Engineer: The target is a TIGR02444 family protein from Gammaproteobacteria: MSIRPSILPSSLWGEPLWDYSVRVYGHKEVENIVLGLQDEYHANVDIILWCCWMDAEDICLSKEALDDVLITIDTVSQATLLKLREVRRYLKEAGSFTQVQAKVISKQLVNAELMVEKVLIHRLQDLTRRFAEVMEDREDPLSLTYYLDFLMIPDARQIAHLIRVASRGAQRTPIT

The starting minibinder is: GFTFDDALDWIVDVLEEDEDADDGAGYSGWQISARAIREARASSSPREREFGDVALERLDRLV

Modelled complex:
Amino acid sequence: MSIRPSILPSSLWGEPLWDYSVRVYGHKEVENIVLGLQDEYHANVDIILWCCWMDAEDICLSKEALDDVLITIDTVSQATLLKLREVRRYLKEAGSFTQVQAKVISKQLVNAELMVEKVLIHRLQDLTRRFAEVMEDREDPLSLTYYLDFLMIPDARQIAHLIRVASRGAQRTPIT
Amino acid sequence: GFTFDDALDWIVDVLEEDEDADDGAGYSGWQISARAIREARASSSPREREFGDVALERLDRLV
């Protein structure tokens, strides 16, 4: 028997990645750490949240699959989201348009950014379903630590731990 | 009542008023929306909480 198919549960996760991302990034401590990584190391916020989500759901990808997804999503993000953001910044700061014109155009750009972001998040989730592996023992670093190391960020394990701790604070208020 | 177009206008207004969004590495509309939703839903103002709830619902229904 060479390789048997992985037997995965009917649902790999308890919370969809989109819901997780909105909830967790809504915490100020998570936002502050992630913005610092984005600002200083050009980290991709969607990839950070995706890795954090996989770690929280105990989902693993092979190193090869993880590398492929990281490169693909970062490439698409740079070609779309980063360019849309640059246009919005230009409209705000350059005097090429009236304030009313800039606001109307910015509204359409924000809507486009939101749509692209949701598509990218759903694609990350779909790729996770396609490539997830069942692992009895976790020997590799968690996905978030791996990504931060990939970016050459010092103290990657410690920073990943801080993000994970902050992300668990999302449900401090009891649910009624 | 409060429509999808109203929620988008509100998010744009938050982006235009947030000086930190322009000074750092830059924020996507999603990043600002998540922050704005958190702050609005925590507000003591019922009107601001309503805006936060609609904005959150808008994000859930993106095509």

Analyst: All structures and binding changes here are computational predictions, not measurements.

Engineer: With the start as our reference, what does L59G do? Binder L59, in helix 3, rests against target W18 and L114, and its backbone hydrogen-bonds to K118.

Analyst: The mutant scores below the reference and cannot be placed reliably on the target. Glycine probably gives up nonpolar packing and may also loosen the helix.

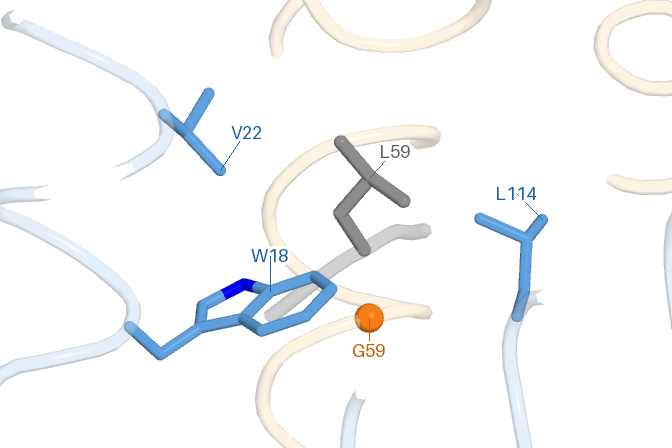
L59G is shown with the old side chain in gray, the new residue in orange, and target W18, V22 and L114 in blue. Only one of the repeated predictions is pictured each time, with dashes for its possible hydrogen bonds; the text goes by what most predictions agree on, which may be fewer bonds.

Engineer: What about V63I? The binder's last residue lies against target M115.

Analyst: It is predicted to be tolerated, with no gain, so valine stays. Isoleucine meets the same methionine, and its extra carbon seems to add little.

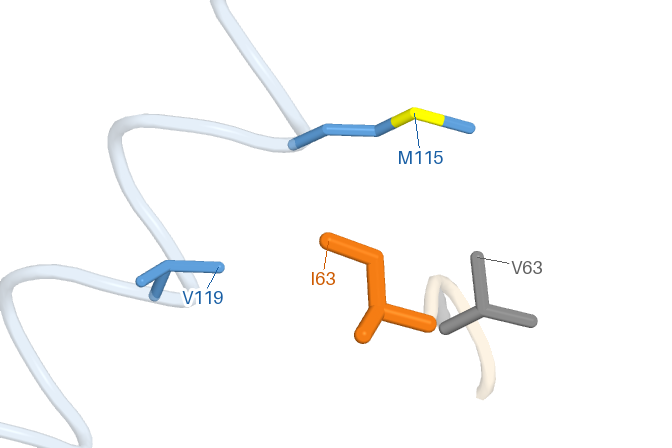
V63I is shown beside target M115 and V119.

Engineer: In helix 2, binder Q31 hydrogen-bonds to target Y25 and Q38 and sits against Y25 and V45. How does Q31S fare?

Analyst: The substitution is predicted to be damaging. The mutant's placement is uncertain, but serine is probably too short to reach glutamine's partners.

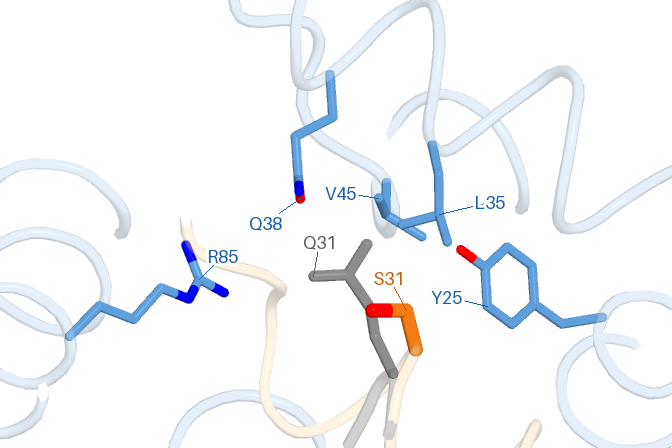
Q31S appears among target Y25, Q38 and V45.

Engineer: And R58F? Binder R58, in helix 3, hydrogen-bonds to target N111.

Analyst: It scores far above the reference and takes its place. Phenylalanine leans on target L114, suggesting that covering this nonpolar surface is worth more than the hydrogen bond. Elsewhere, binder E19 and D20 gain salt bridges to target R88 and K92, respectively, and binder R38 moves its hydrogen bond from the backbone of target G26 to that of R23.

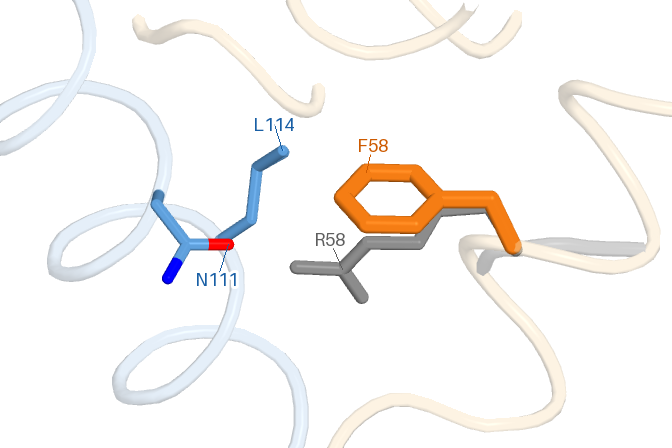
R58F is shown with target N111 and L114.

Engineer: Binder D13, in helix 1, forms a salt bridge with target K103. What happens with D13E?

Analyst: The mutant scores level with the reference, so aspartate stays. Glutamate finds no lasting partner, while binder S28 gains a hydrogen bond to target E117. The bridge may be dispensable, or its loss offset.

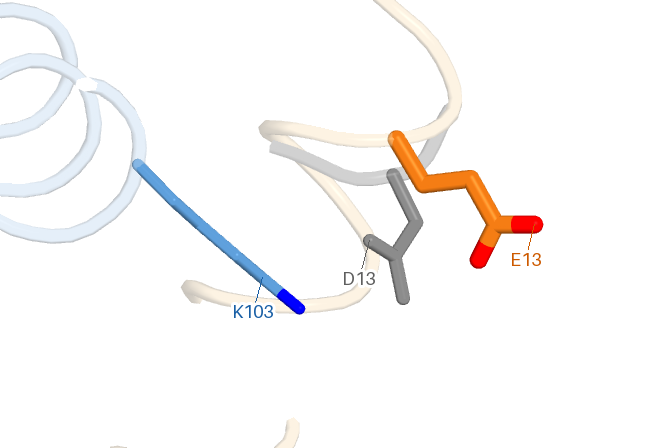
D13E is shown near target K103.

Engineer: What does F58T do, where the binder's ring meets target L114?

Analyst: It is predicted to be severely damaging. No dependable arrangement emerges, but a small, polar threonine presumably cannot cover the leucine as the ring does.

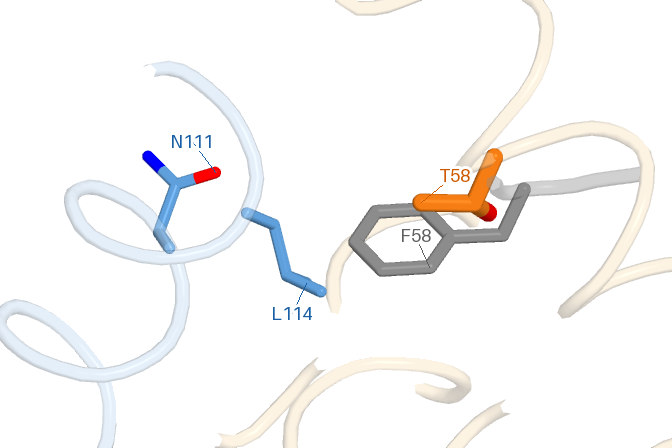
F58T appears beside target N111 and L114.

Engineer: Binder loop residue Y27 lies against target L35. How about Y27F?

Analyst: This is predicted to be neutral and is not kept. Phenylalanine still meets L35, and its backbone hydrogen-bonds to target R85, so the hydroxyl appears unnecessary here.

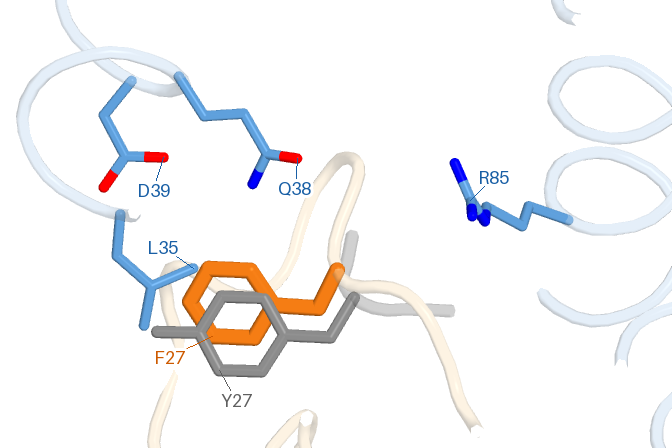
Y27F is shown with target L35, Q38, D39 and R85.

Engineer: And D20S, at the helix 1 aspartate that pairs with target K92?

Analyst: It scores about the same, and the reference stands. Serine only grazes K92, which suggests that this salt bridge contributes little, as is common for charge pairs exposed to water.

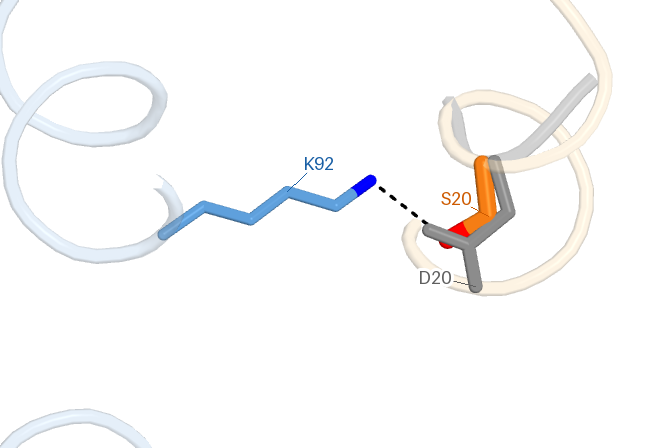
D20S is shown near target K92.

Engineer: Binder L8, in helix 1, nestles against target K107 and N111. What does L8V do?

Analyst: That mutant scores below the reference. Valine retains K107 but loses N111, probably through its shorter reach, and it also suits helices less well.

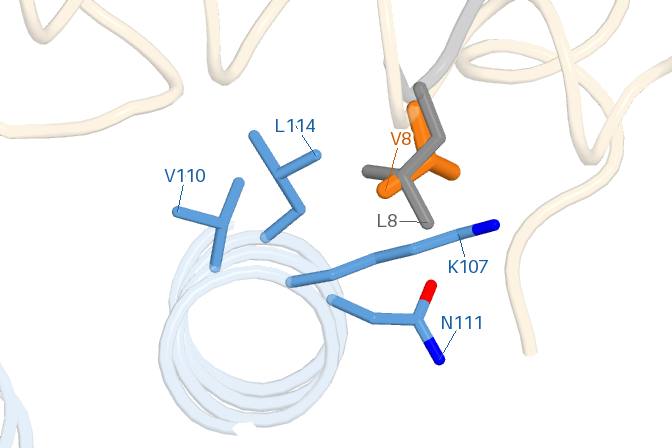
L8V appears with target K107, V110, N111 and L114.

Engineer: One turn along, binder V12 touches target K103, K107 and V110. What about V12L?

Analyst: Leucine is predicted to be tolerated without benefit, so valine remains. The side chain exchanges target V110 for S106 while keeping the lysines, apparently an even trade.

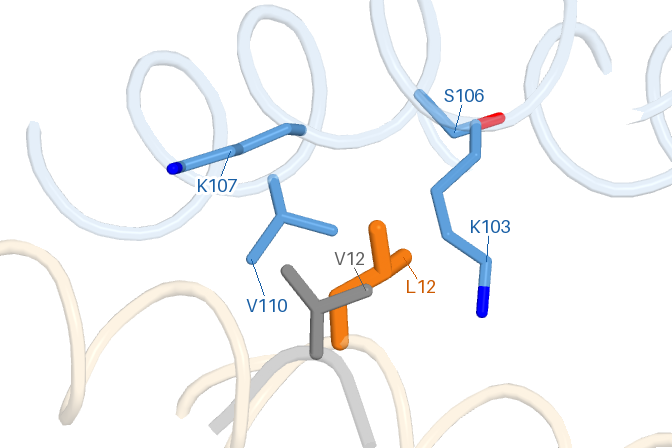
V12L is shown among target K103, S106, K107 and V110.

Engineer: In helix 2, binder R38 contacts target G26 and H27 and hydrogen-bonds to the backbone of R23. How does R38H compare?

Analyst: It scores on a par with the reference, which keeps arginine. Histidine touches only G26, so the longer side chain's other contacts seem to matter little.

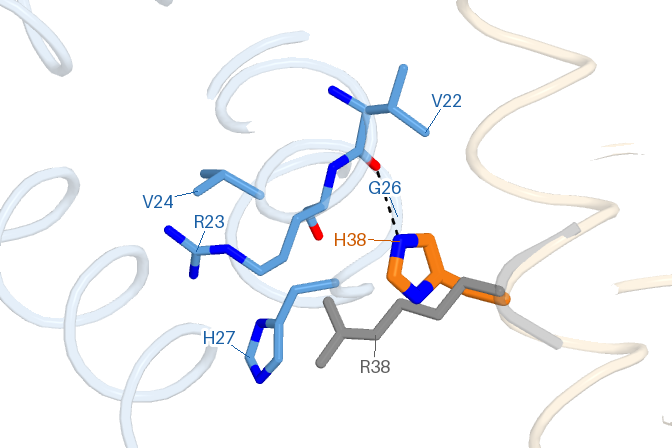
R38H is shown near target R23, G26 and H27.

Engineer: Returning to binder L8, against target K107 and N111, what does L8D give?

Analyst: Aspartate is predicted to be damaging, although it touches K107 and hydrogen-bonds to N111. Together with valine, this suggests that the position needs both leucine's reach and its nonpolar surface.

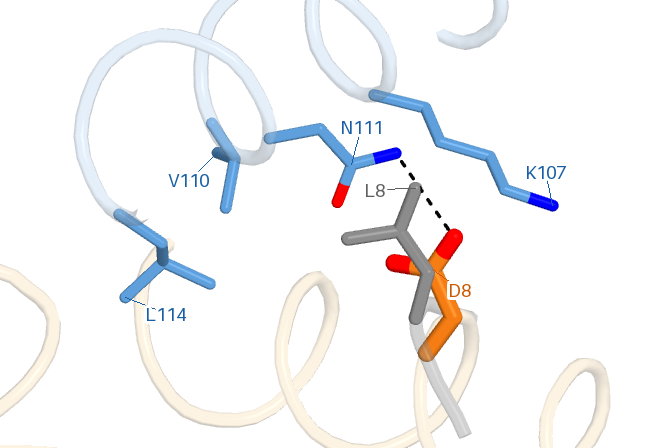
L8D appears with target K107, V110, N111 and L114.

Engineer: Binder loop residue S28 just brushes target R85, E113 and E117. What about S28D?

Analyst: The predicted effect is neutral, and serine stays. Aspartate forms a salt bridge with R85 but also approaches the target's acidic D46 and E117, so attraction and repulsion may cancel.

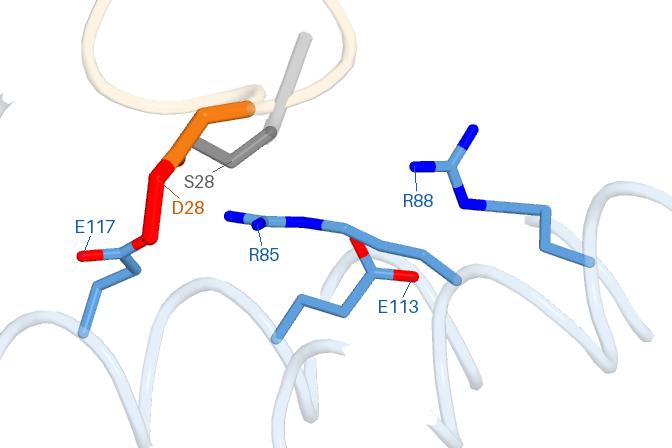
S28D is shown among target R85, R88, E113 and E117.

Engineer: And F58N, again replacing the binder's ring on target L114?

Analyst: It scores far below the reference, with no trustworthy placement. Arginine, threonine and asparagine all trail phenylalanine, which points to a need for nonpolar bulk here.

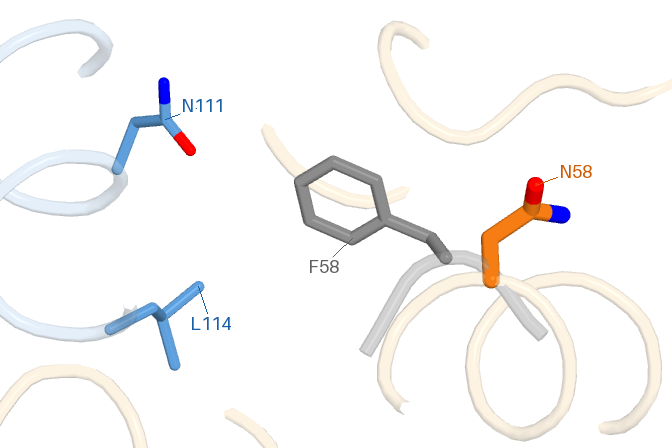
F58N is shown beside target N111 and L114.

Engineer: Binder F51, in helix 3, makes no consistent contact with the target. What does F51I do?

Analyst: It is predicted to be advantageous and joins R58F in the reference. Isoleucine has no consistent target contact either, so the interface does not explain the gain. An effect on the binder's own packing is possible.

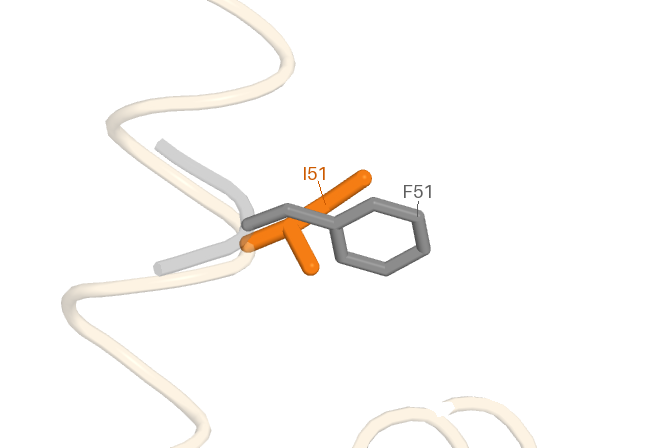
F51I is shown with no target residue close enough to draw.

Engineer: In helix 1, binder L15 sits against target V110. How does L15Y fare?

Analyst: The mutant scores level with the reference and is not carried forward. Tyrosine keeps V110 and also reaches target R88, but that contact seems to add little.

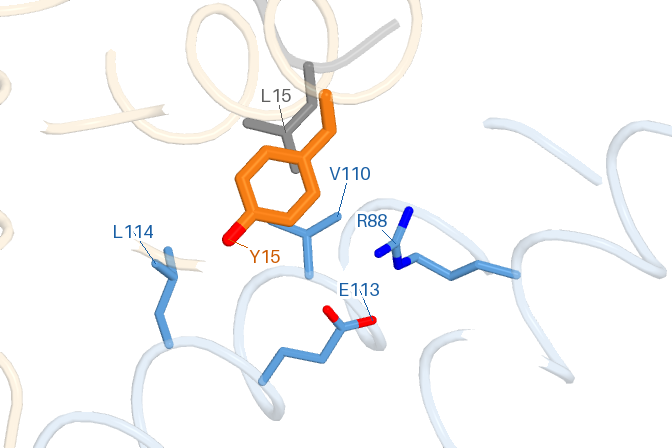
L15Y appears with target R88, V110, E113 and L114.

Engineer: Binder G29, at the start of helix 2, lightly touches target E113 and L114. What about G29P?

Analyst: Proline is predicted to be strongly advantageous, and this mutant becomes the reference. Its ring fits against target V110, E113 and L114, probably filling space that glycine leaves empty while steadying the helix's first turn. Binder A34 and R38 also gain packing against target Y25 and K28, respectively, though binder Q31 loses target V45.

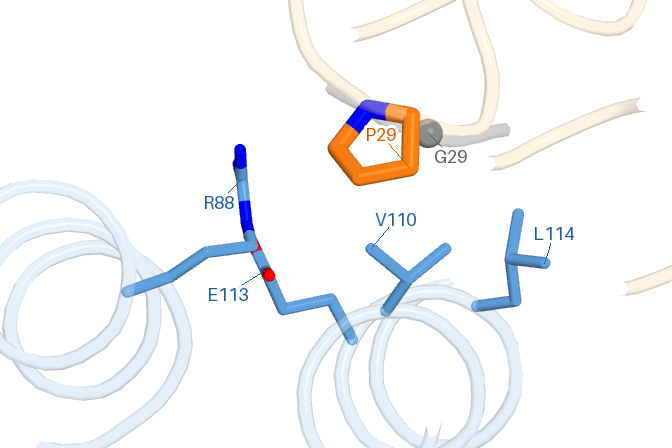
G29P is shown among target R88, V110, E113 and L114.

Engineer: A turn later, binder S33 skims target L114. What happens with S33F?

Analyst: It scores far below the reference. Phenylalanine reaches L114, but binder I11 loses its packing there, as does binder E16 with target K103. The ring may crowd an already occupied patch and displace helix 1.

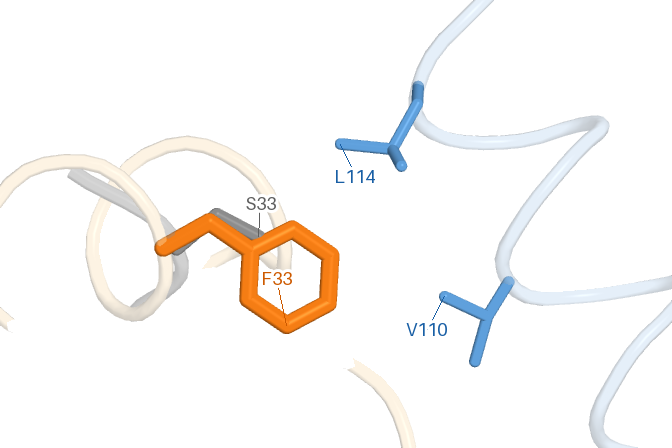
S33F is shown beside target V110 and L114.

Engineer: And D20E, at the binder's salt bridge to target K92?

Analyst: It is predicted to be tolerated, with no advantage, so aspartate stays. Glutamate hardly reaches K92, and as with serine, the bridge appears optional.

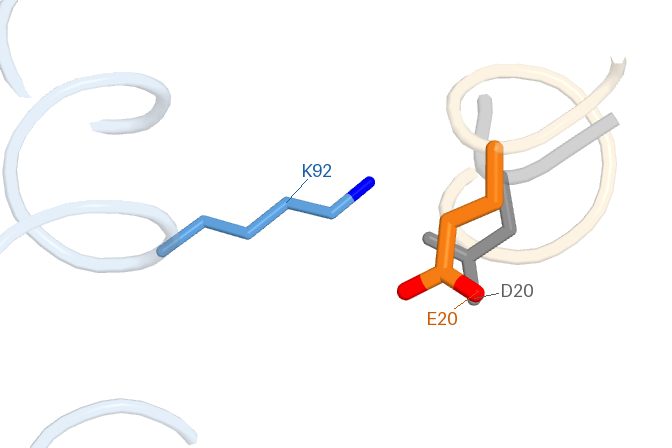
D20E is shown near target K92.

Engineer: Which design ranks highest overall?

Analyst: G29P/F51I/R58F, which scores far above the start and has a confidently predicted interface: GFTFDDALDWIVDVLEEDEDADDGAGYSPWQISARAIREARASSSPREREIGDVALEFLDRLV

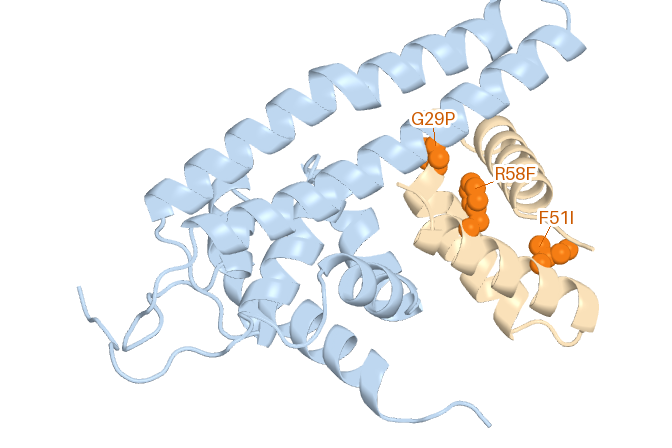
The final complex shows the target in pale blue and the binder in pale orange, with the G29P/F51I/R58F side chains as orange spheres.

Engineer: What does this target want from a binder?

Analyst: The predictions favor well-fitted nonpolar side chains around target V110 and L114. The largest gains come from proline at binder position 29 and phenylalanine at 58, although the latter's contact with L114 is not evident in the final complex. They also favor leucine at binder positions 8 and 59, glutamine at 31 to reach target Y25 and Q38, and isoleucine at 51, away from the interface. Binder W30 lies against target W18, Y25 and L49 and looks central, though no mutant tests it.

The predictions argue against shortening binder residues 8, 31 or 59, placing polar side chains at 8 or 58, or adding a bulky ring at 33. Substitutions at the binder's charged positions 13, 20 and 38 leave predicted binding about the same, so fit seems to matter more than any one of those polar contacts.